Scientist: The target is a response regulatory domain-containing protein from Alphaproteobacteria: MNDLTQTRLLAGRAILVVEDQYVIAEELAQLLLQLGAQVIGPFARVDIDLAAQPRPDAALLDIHLRGRPVFALADRLRAEGVPLLFLTGYDASVLPPAYRDLPWLSKPVDARQLATALAGLLGAGEAG

The starting design is a 64-residue minibinder: PPTILEVMEETGNFQPPRNWLRREAPTLAGARRVLAELEAEGREGDPDWRDVVAVVRKKIRLLQ

Co-folded model of the target and the binder:
């Protein structure tokens, strides 16, 4: 078995999770915890008081939230320098043009896909 | 003290309702009573209510 979880690939990192389907949100949180991350959330809504949260190292955002698009929150996180990873049930065609270049994963998400995508995001920010 | 629904309404975060269940309704019988009370309210149009019902149903499944 490839033991990405035993290496704790995301140790010391805080990951914001926004996902409104509880079964999926719980699964994502458990995967992140197994990778050594701290989980901020998981939040079911986008009206998050970010100042009240630990500083996220990255954010995992479901595109398909009930009621309101995630993109206002994504704009704020991006302005604060937080790397973003989107989740979608289909493909990235629903992303606004400003976000079409950003990484995304199709649901259902497995531990290897999640670990690889987040490690890539966090490693890209640590050049040198 | 806040209800499980009020805790979800205040935070938008799935973790506080899980913590509430661990403190206030740790047994299968307790979790089933919480679910029955939620279902009697029948607020299917309220996203926070649906979120809490999902949390409680998962707890019941895990305790069975």

Where do they meet?

Colleague: The target offers a helical patch around Y22, V23 and E26, beside loops carrying D20, G41 to R45, and R66. Binder F14 lies against target D20, Y22, A25, P42 and A44, while the backbones of binder G12 and F14 hydrogen-bond to those of target A44 and P42. The binder's fourth helix runs past target R66, Y22 and E26. All structures and outcomes here are computer predictions, with binding judged by a model's score rather than measured.

Scientist: The first trial changes the binder by D51L. What happens?

Colleague: D51, in the fourth helix, forms a salt bridge with target R66. With leucine, computed binding goes down sharply, and no reliable pose emerges. A hydrocarbon side chain probably leaves the arginine without a polar partner.

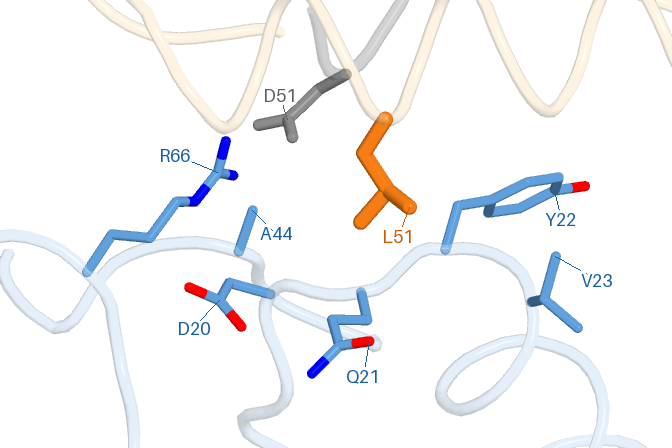
D51L near target D20, Y22 and R66, with the old side chain gray, the new one orange and target residues blue. Throughout, dashed lines are the polar contacts of just the one model drawn; the text goes by what most predictions agree on, which may be fewer bonds.

Scientist: What about M8F+P47E+V53M?

Colleague: M8, in the first helix, grazes target A44 and R45. In the fourth, P47 brushes target R66 and V53 has no lasting contact. The variant is far inferior by the score. Its placement is uncertain, and no single change can be blamed.

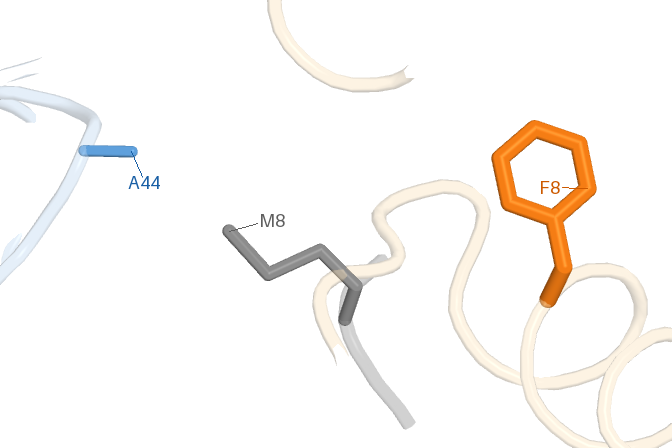
M8F beside target A44.

Scientist: And P47E+D51S?

Colleague: Both positions face target R66, P47 loosely and D51 through its salt bridge. The pair is expected to hurt greatly. With no dependable pose, the cause stays open.

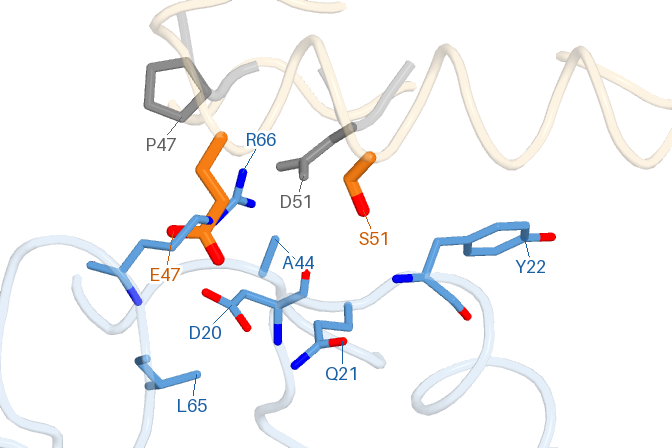
P47E+D51S near target D20, L65 and R66.

Scientist: How does D51S+K58Y fare?

Colleague: D51 pairs with target R66, while K58, further along the helix, rests against target Y22 and forms a salt bridge with E26. Predicted binding is much weaker, with no settled pose. Removing two charge pairs together may be too costly here.

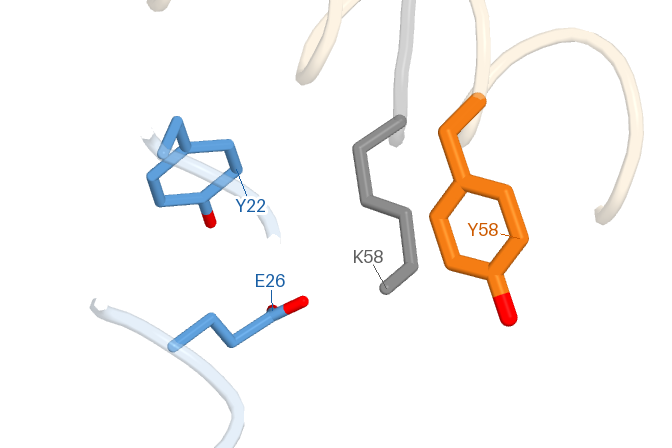
K58Y beside target Y22 and E26.

Scientist: What does T3S do?

Colleague: T3 sits in the binder's opening loop, without steady target contact. Computed binding falls steeply and the pose becomes uncertain. The contacts don't explain this.

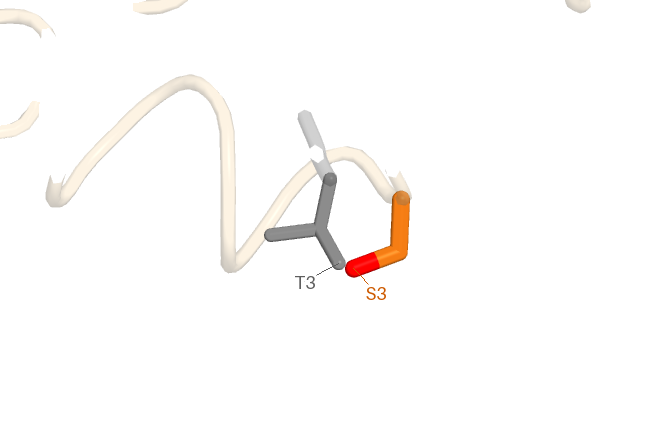
T3S, with no target residue close enough to draw.

Scientist: And V55Y?

Colleague: V55, in the fourth helix, sits against target Y22. The variant is predicted to bind far more weakly and cannot be placed reliably. A tyrosine ring may be too large for the space valine fills.

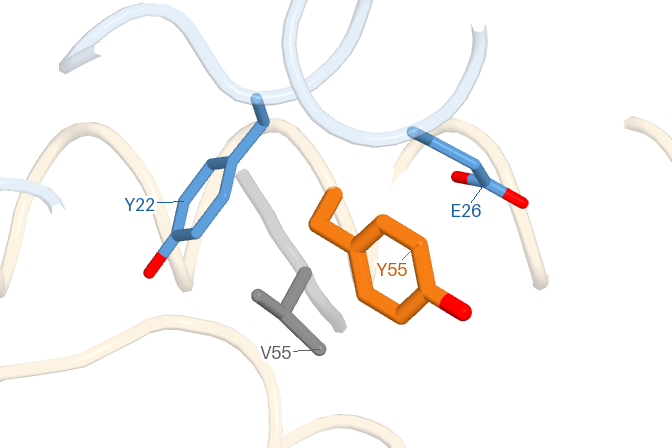
V55Y near target Y22 and E26.

Scientist: What comes of K58Y+K59R?

Colleague: K58 contacts target Y22 and E26, while its neighbour K59 has no regular partner on the target. The result is much inferior by the score, with no clear pose. Losing the bridge to E26 could contribute, but neither change is isolated.

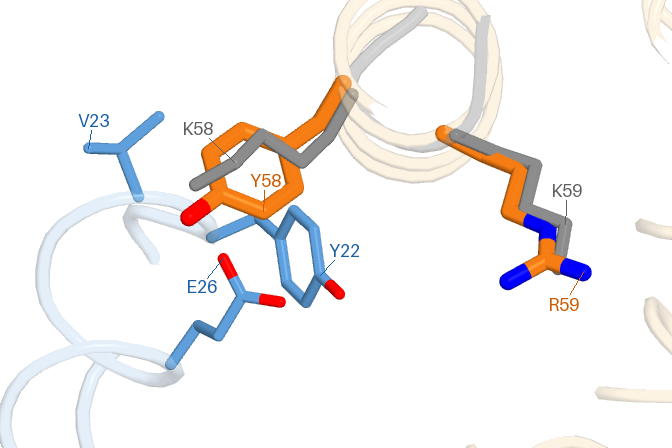
K58Y+K59R near target Y22, V23 and E26.

Scientist: And V53M+K58Y?

Colleague: This replaces the same lysine at target Y22 and E26, along with V53, which lacks a stable contact. Computed binding again goes far down. No trustworthy structure shows which change matters.

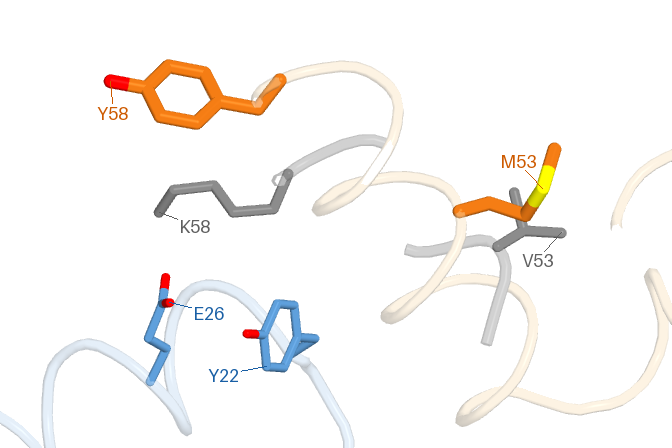
V53M+K58Y with target Y22 and E26.

Scientist: What about A54I?

Colleague: A54 nestles against target Y22 from the fourth helix. Isoleucine is expected to hurt badly. The pose is unresolved, but a bulkier, branched side chain plausibly crowds the ring.

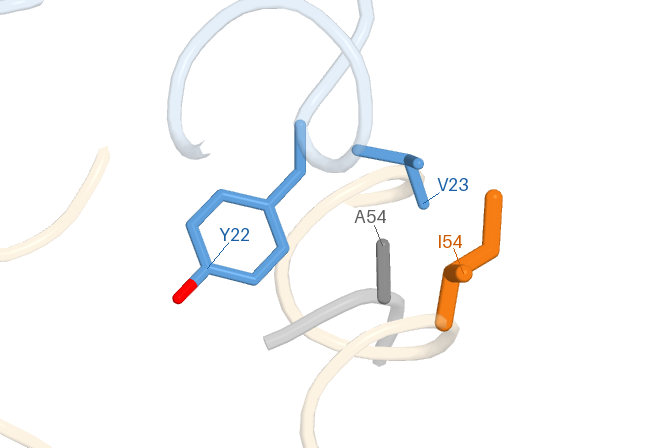
A54I beside target Y22 and V23.

Scientist: How about Q15K?

Colleague: Q15, in the second helix, only skims target G41. Lysine gives far weaker predicted binding and no convincing pose. Its positive charge may be unwelcome near target R45.

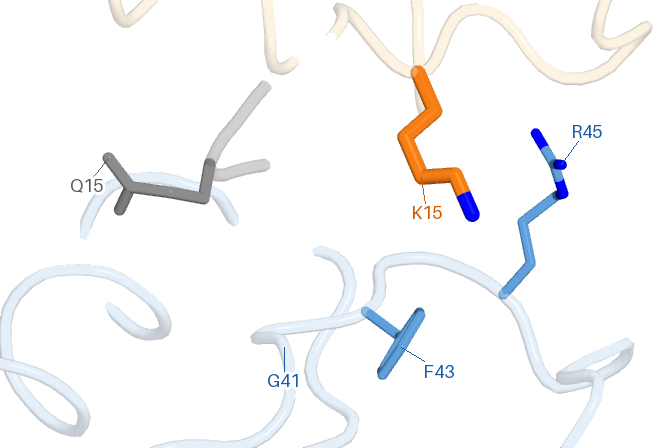
Q15K near target G41, F43 and R45.

Scientist: What does K58R do?

Colleague: In the starting design, still the current lead, K58 lies against target Y22 and pairs with E26. With arginine, computed binding goes up, and this becomes the current lead. R58 keeps the same packing and salt bridge. Its broad, flat charged group may fit the ring and the carboxylate better.

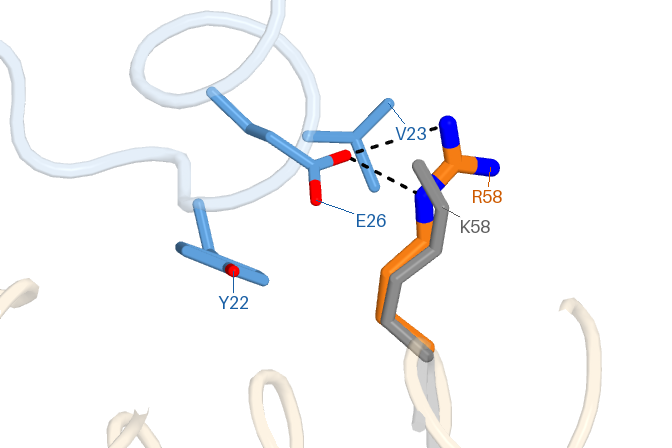
K58R beside target Y22, V23 and E26.

Scientist: From there, what about R22E+D51S+R58Y?

Colleague: Binder R22, in the second helix, has no steady contact. D51 pairs with target R66, and R58 engages target Y22 and E26. The combination is far inferior by the score and has no reliable placement. Giving up both salt bridges may matter, though R22E could also contribute.

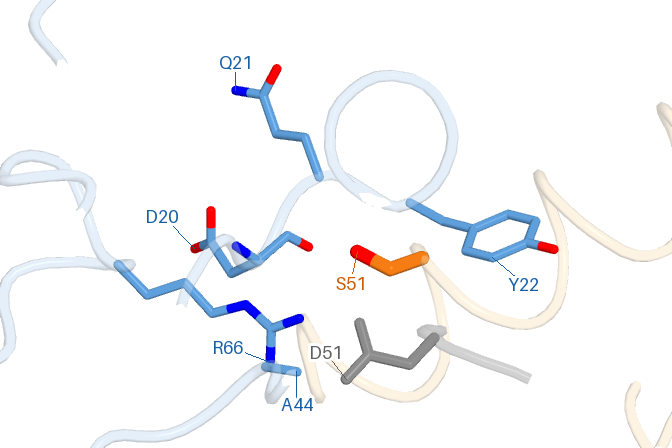
D51S near target D20, Y22 and R66.

Scientist: And F14Y+D48S+L62A?

Colleague: F14, in the second helix, sits among target D20, Y22, A25, P42 and A44. In the fourth, D48 pairs with target R45 and L62 grazes target E26. Computed binding drops heavily. The binder adopts a different pose, with Y14 and S48 hydrogen-bonding to target Q21 and A62 making no lasting contact. The added hydroxyl may not fit the phenylalanine's niche, but the lost salt bridge is another candidate.

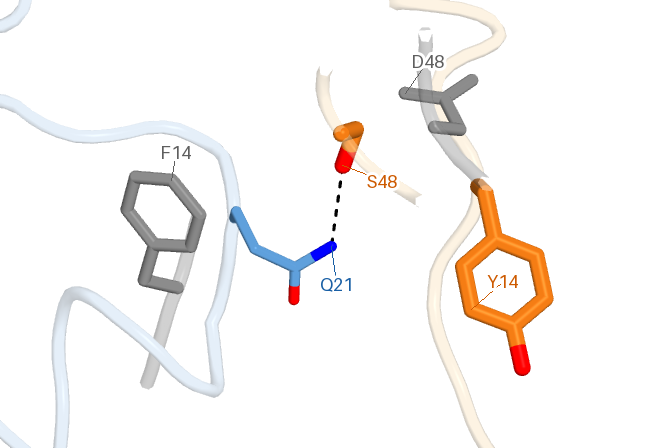
F14Y+D48S with target Q21.

Scientist: What does P47E do alone?

Colleague: P47 lightly touches target R66. Predicted binding is essentially unchanged, so the current lead stays. E47 forms a salt bridge with target R68, which may gain little because exposed charges already interact well with water.

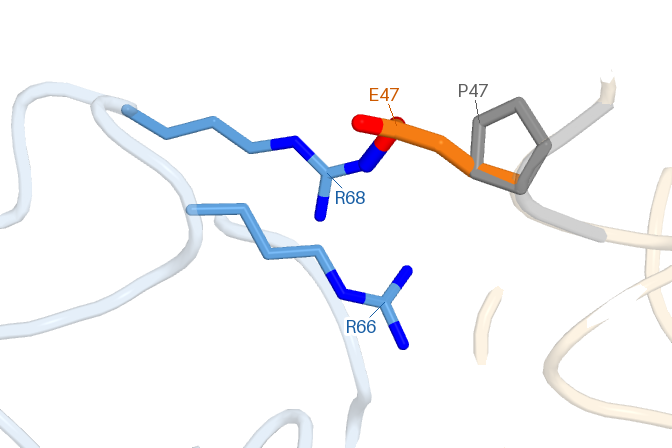
P47E near target R66 and R68.

Scientist: What about M8F+P47E+R58Y?

Colleague: M8 brushes target A44 and R45, P47 brushes target R66, and R58 lies on target Y22 and bridges to E26. This variant is predicted to bind more tightly and becomes the current lead. F8 now rests on target A44, and E47 packs against target R66 with a salt bridge. Y58 loses the charge pair but covers target V23 as well as Y22 and E26. Unchanged Q15 gains packing and a hydrogen bond to the backbone of target G41.

Broader packing may outweigh the lost bridge. Each change also appears in losing combinations, so the credit belongs to the set.

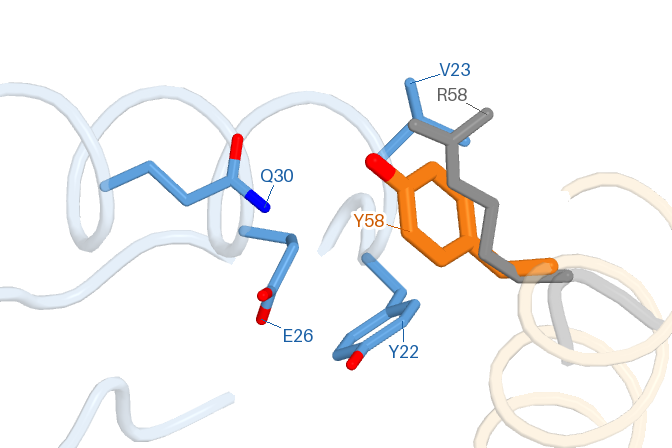
R58Y beside target Y22, V23, E26 and Q30.

Scientist: How does A29E+D51S fare on that design?

Colleague: A29, in the third helix, makes no steady target contact, and D51 still pairs with target R66. Together the changes are expected to hurt severely. No firm pose emerges, and their effects cannot be separated.

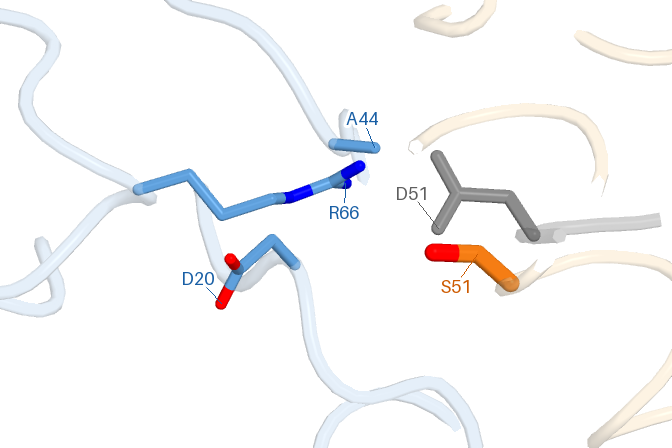
D51S near target D20, A44 and R66.

Scientist: And E9D+R18Q?

Colleague: E9, in the first helix, has a backbone hydrogen bond with target R45. R18, in the second, forms a salt bridge with target E26. Computed binding goes down greatly, leaving the pose uncertain. With tyrosine at 58, neutralizing R18 removes the binder's remaining bridge to E26, a plausible cause, though shortening E9 may also count.

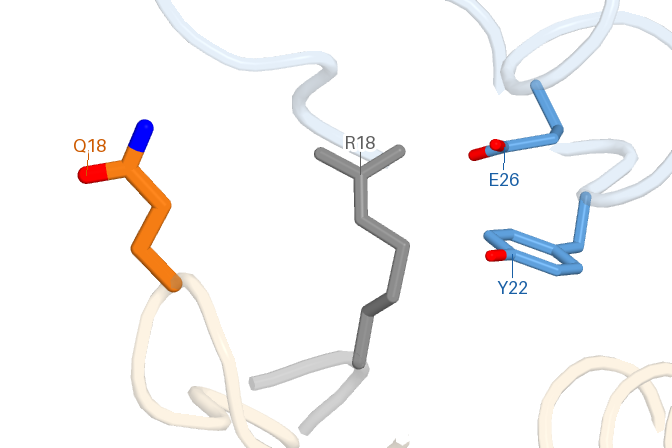
R18Q beside target Y22 and E26.

Scientist: What comes of T3S+D51S?

Colleague: T3 has no lasting contact, and D51 bridges to target R66. The pair is superior by the score and is carried forward as the current lead. S3 still has no target partner, while S51 hydrogen-bonds to R66. Serine may suffice because binder E47 and D48 also engage that arginine. Yet T3S alone hurts predicted binding in the starting design, as does D51S with A29E even when E47 is present. The contacts don't explain the reversal.

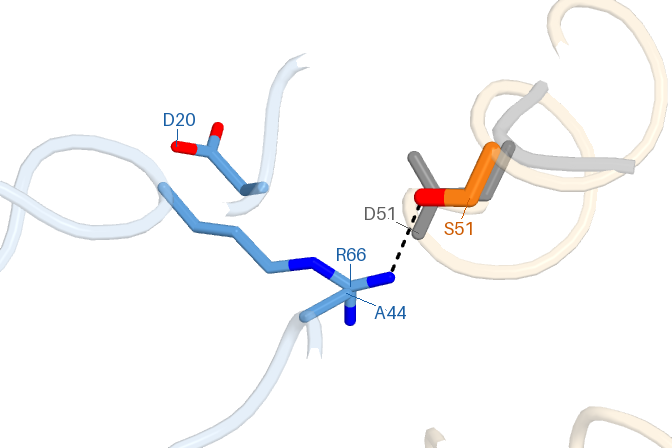
D51S with target D20, A44 and R66.

Scientist: And E47R+R61E?

Colleague: E47 lies against target R66 and shares a backbone hydrogen bond with it. R61, late in the fourth helix, just reaches target V23. The variant is predicted to bind much more weakly, with no dependable pose, so the current lead stands. Arginine at 47 may repel target R66, although R61E is not tested separately.

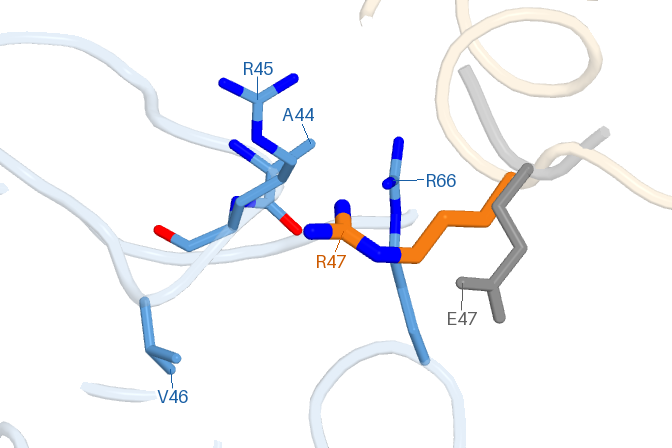
E47R near target R45, V46 and R66.

Scientist: Which design is best overall?

Colleague: The one carrying T3S+M8F+P47E+D51S+K58Y relative to the start. Its computed binding is far better than the starting design's, and its interface is predicted with confidence. Its sequence is: PPSILEVFEETGNFQPPRNWLRREAPTLAGARRVLAELEAEGREGDEDWRSVVAVVRYKIRLLQ

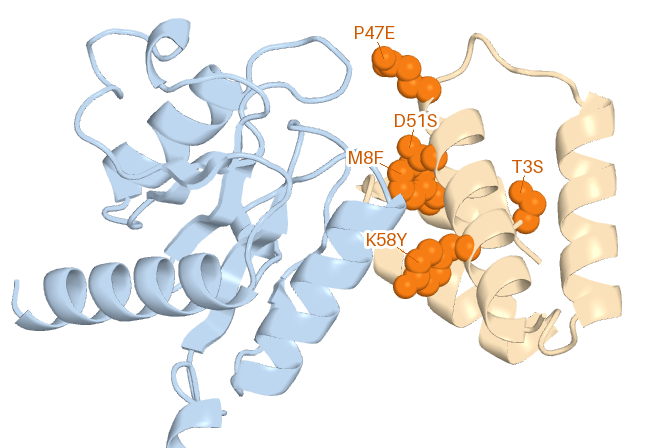
The final complex, with the target pale blue, the binder pale orange and side chains that differ from the start as orange spheres.

Scientist: So what does this target want from a binder?

Colleague: The predictions favor keeping binder G12 to Q15 along the target's G41 to A44 loop, with backbone hydrogen bonds and phenylalanine at 14. Near target Y22, they favor small side chains at binder 54 and 55 and a broad one at 58: arginine, or tyrosine when accompanied by F8 and E47. They also favor complementary charges, with binder R18 facing target E26, and acidic E47 and D48 facing the target's R45 and R66 patch. Binder 51 does best with a polar partner for R66, either aspartate or, in one combination, serine.

They argue against extra bulk at 54 or 55, leucine at 51, lysine at 15 and, less certainly, arginine at 47. Above all, a change favored in one combination needs checking again in another, because here the same substitutions appear in both predicted gains and large losses.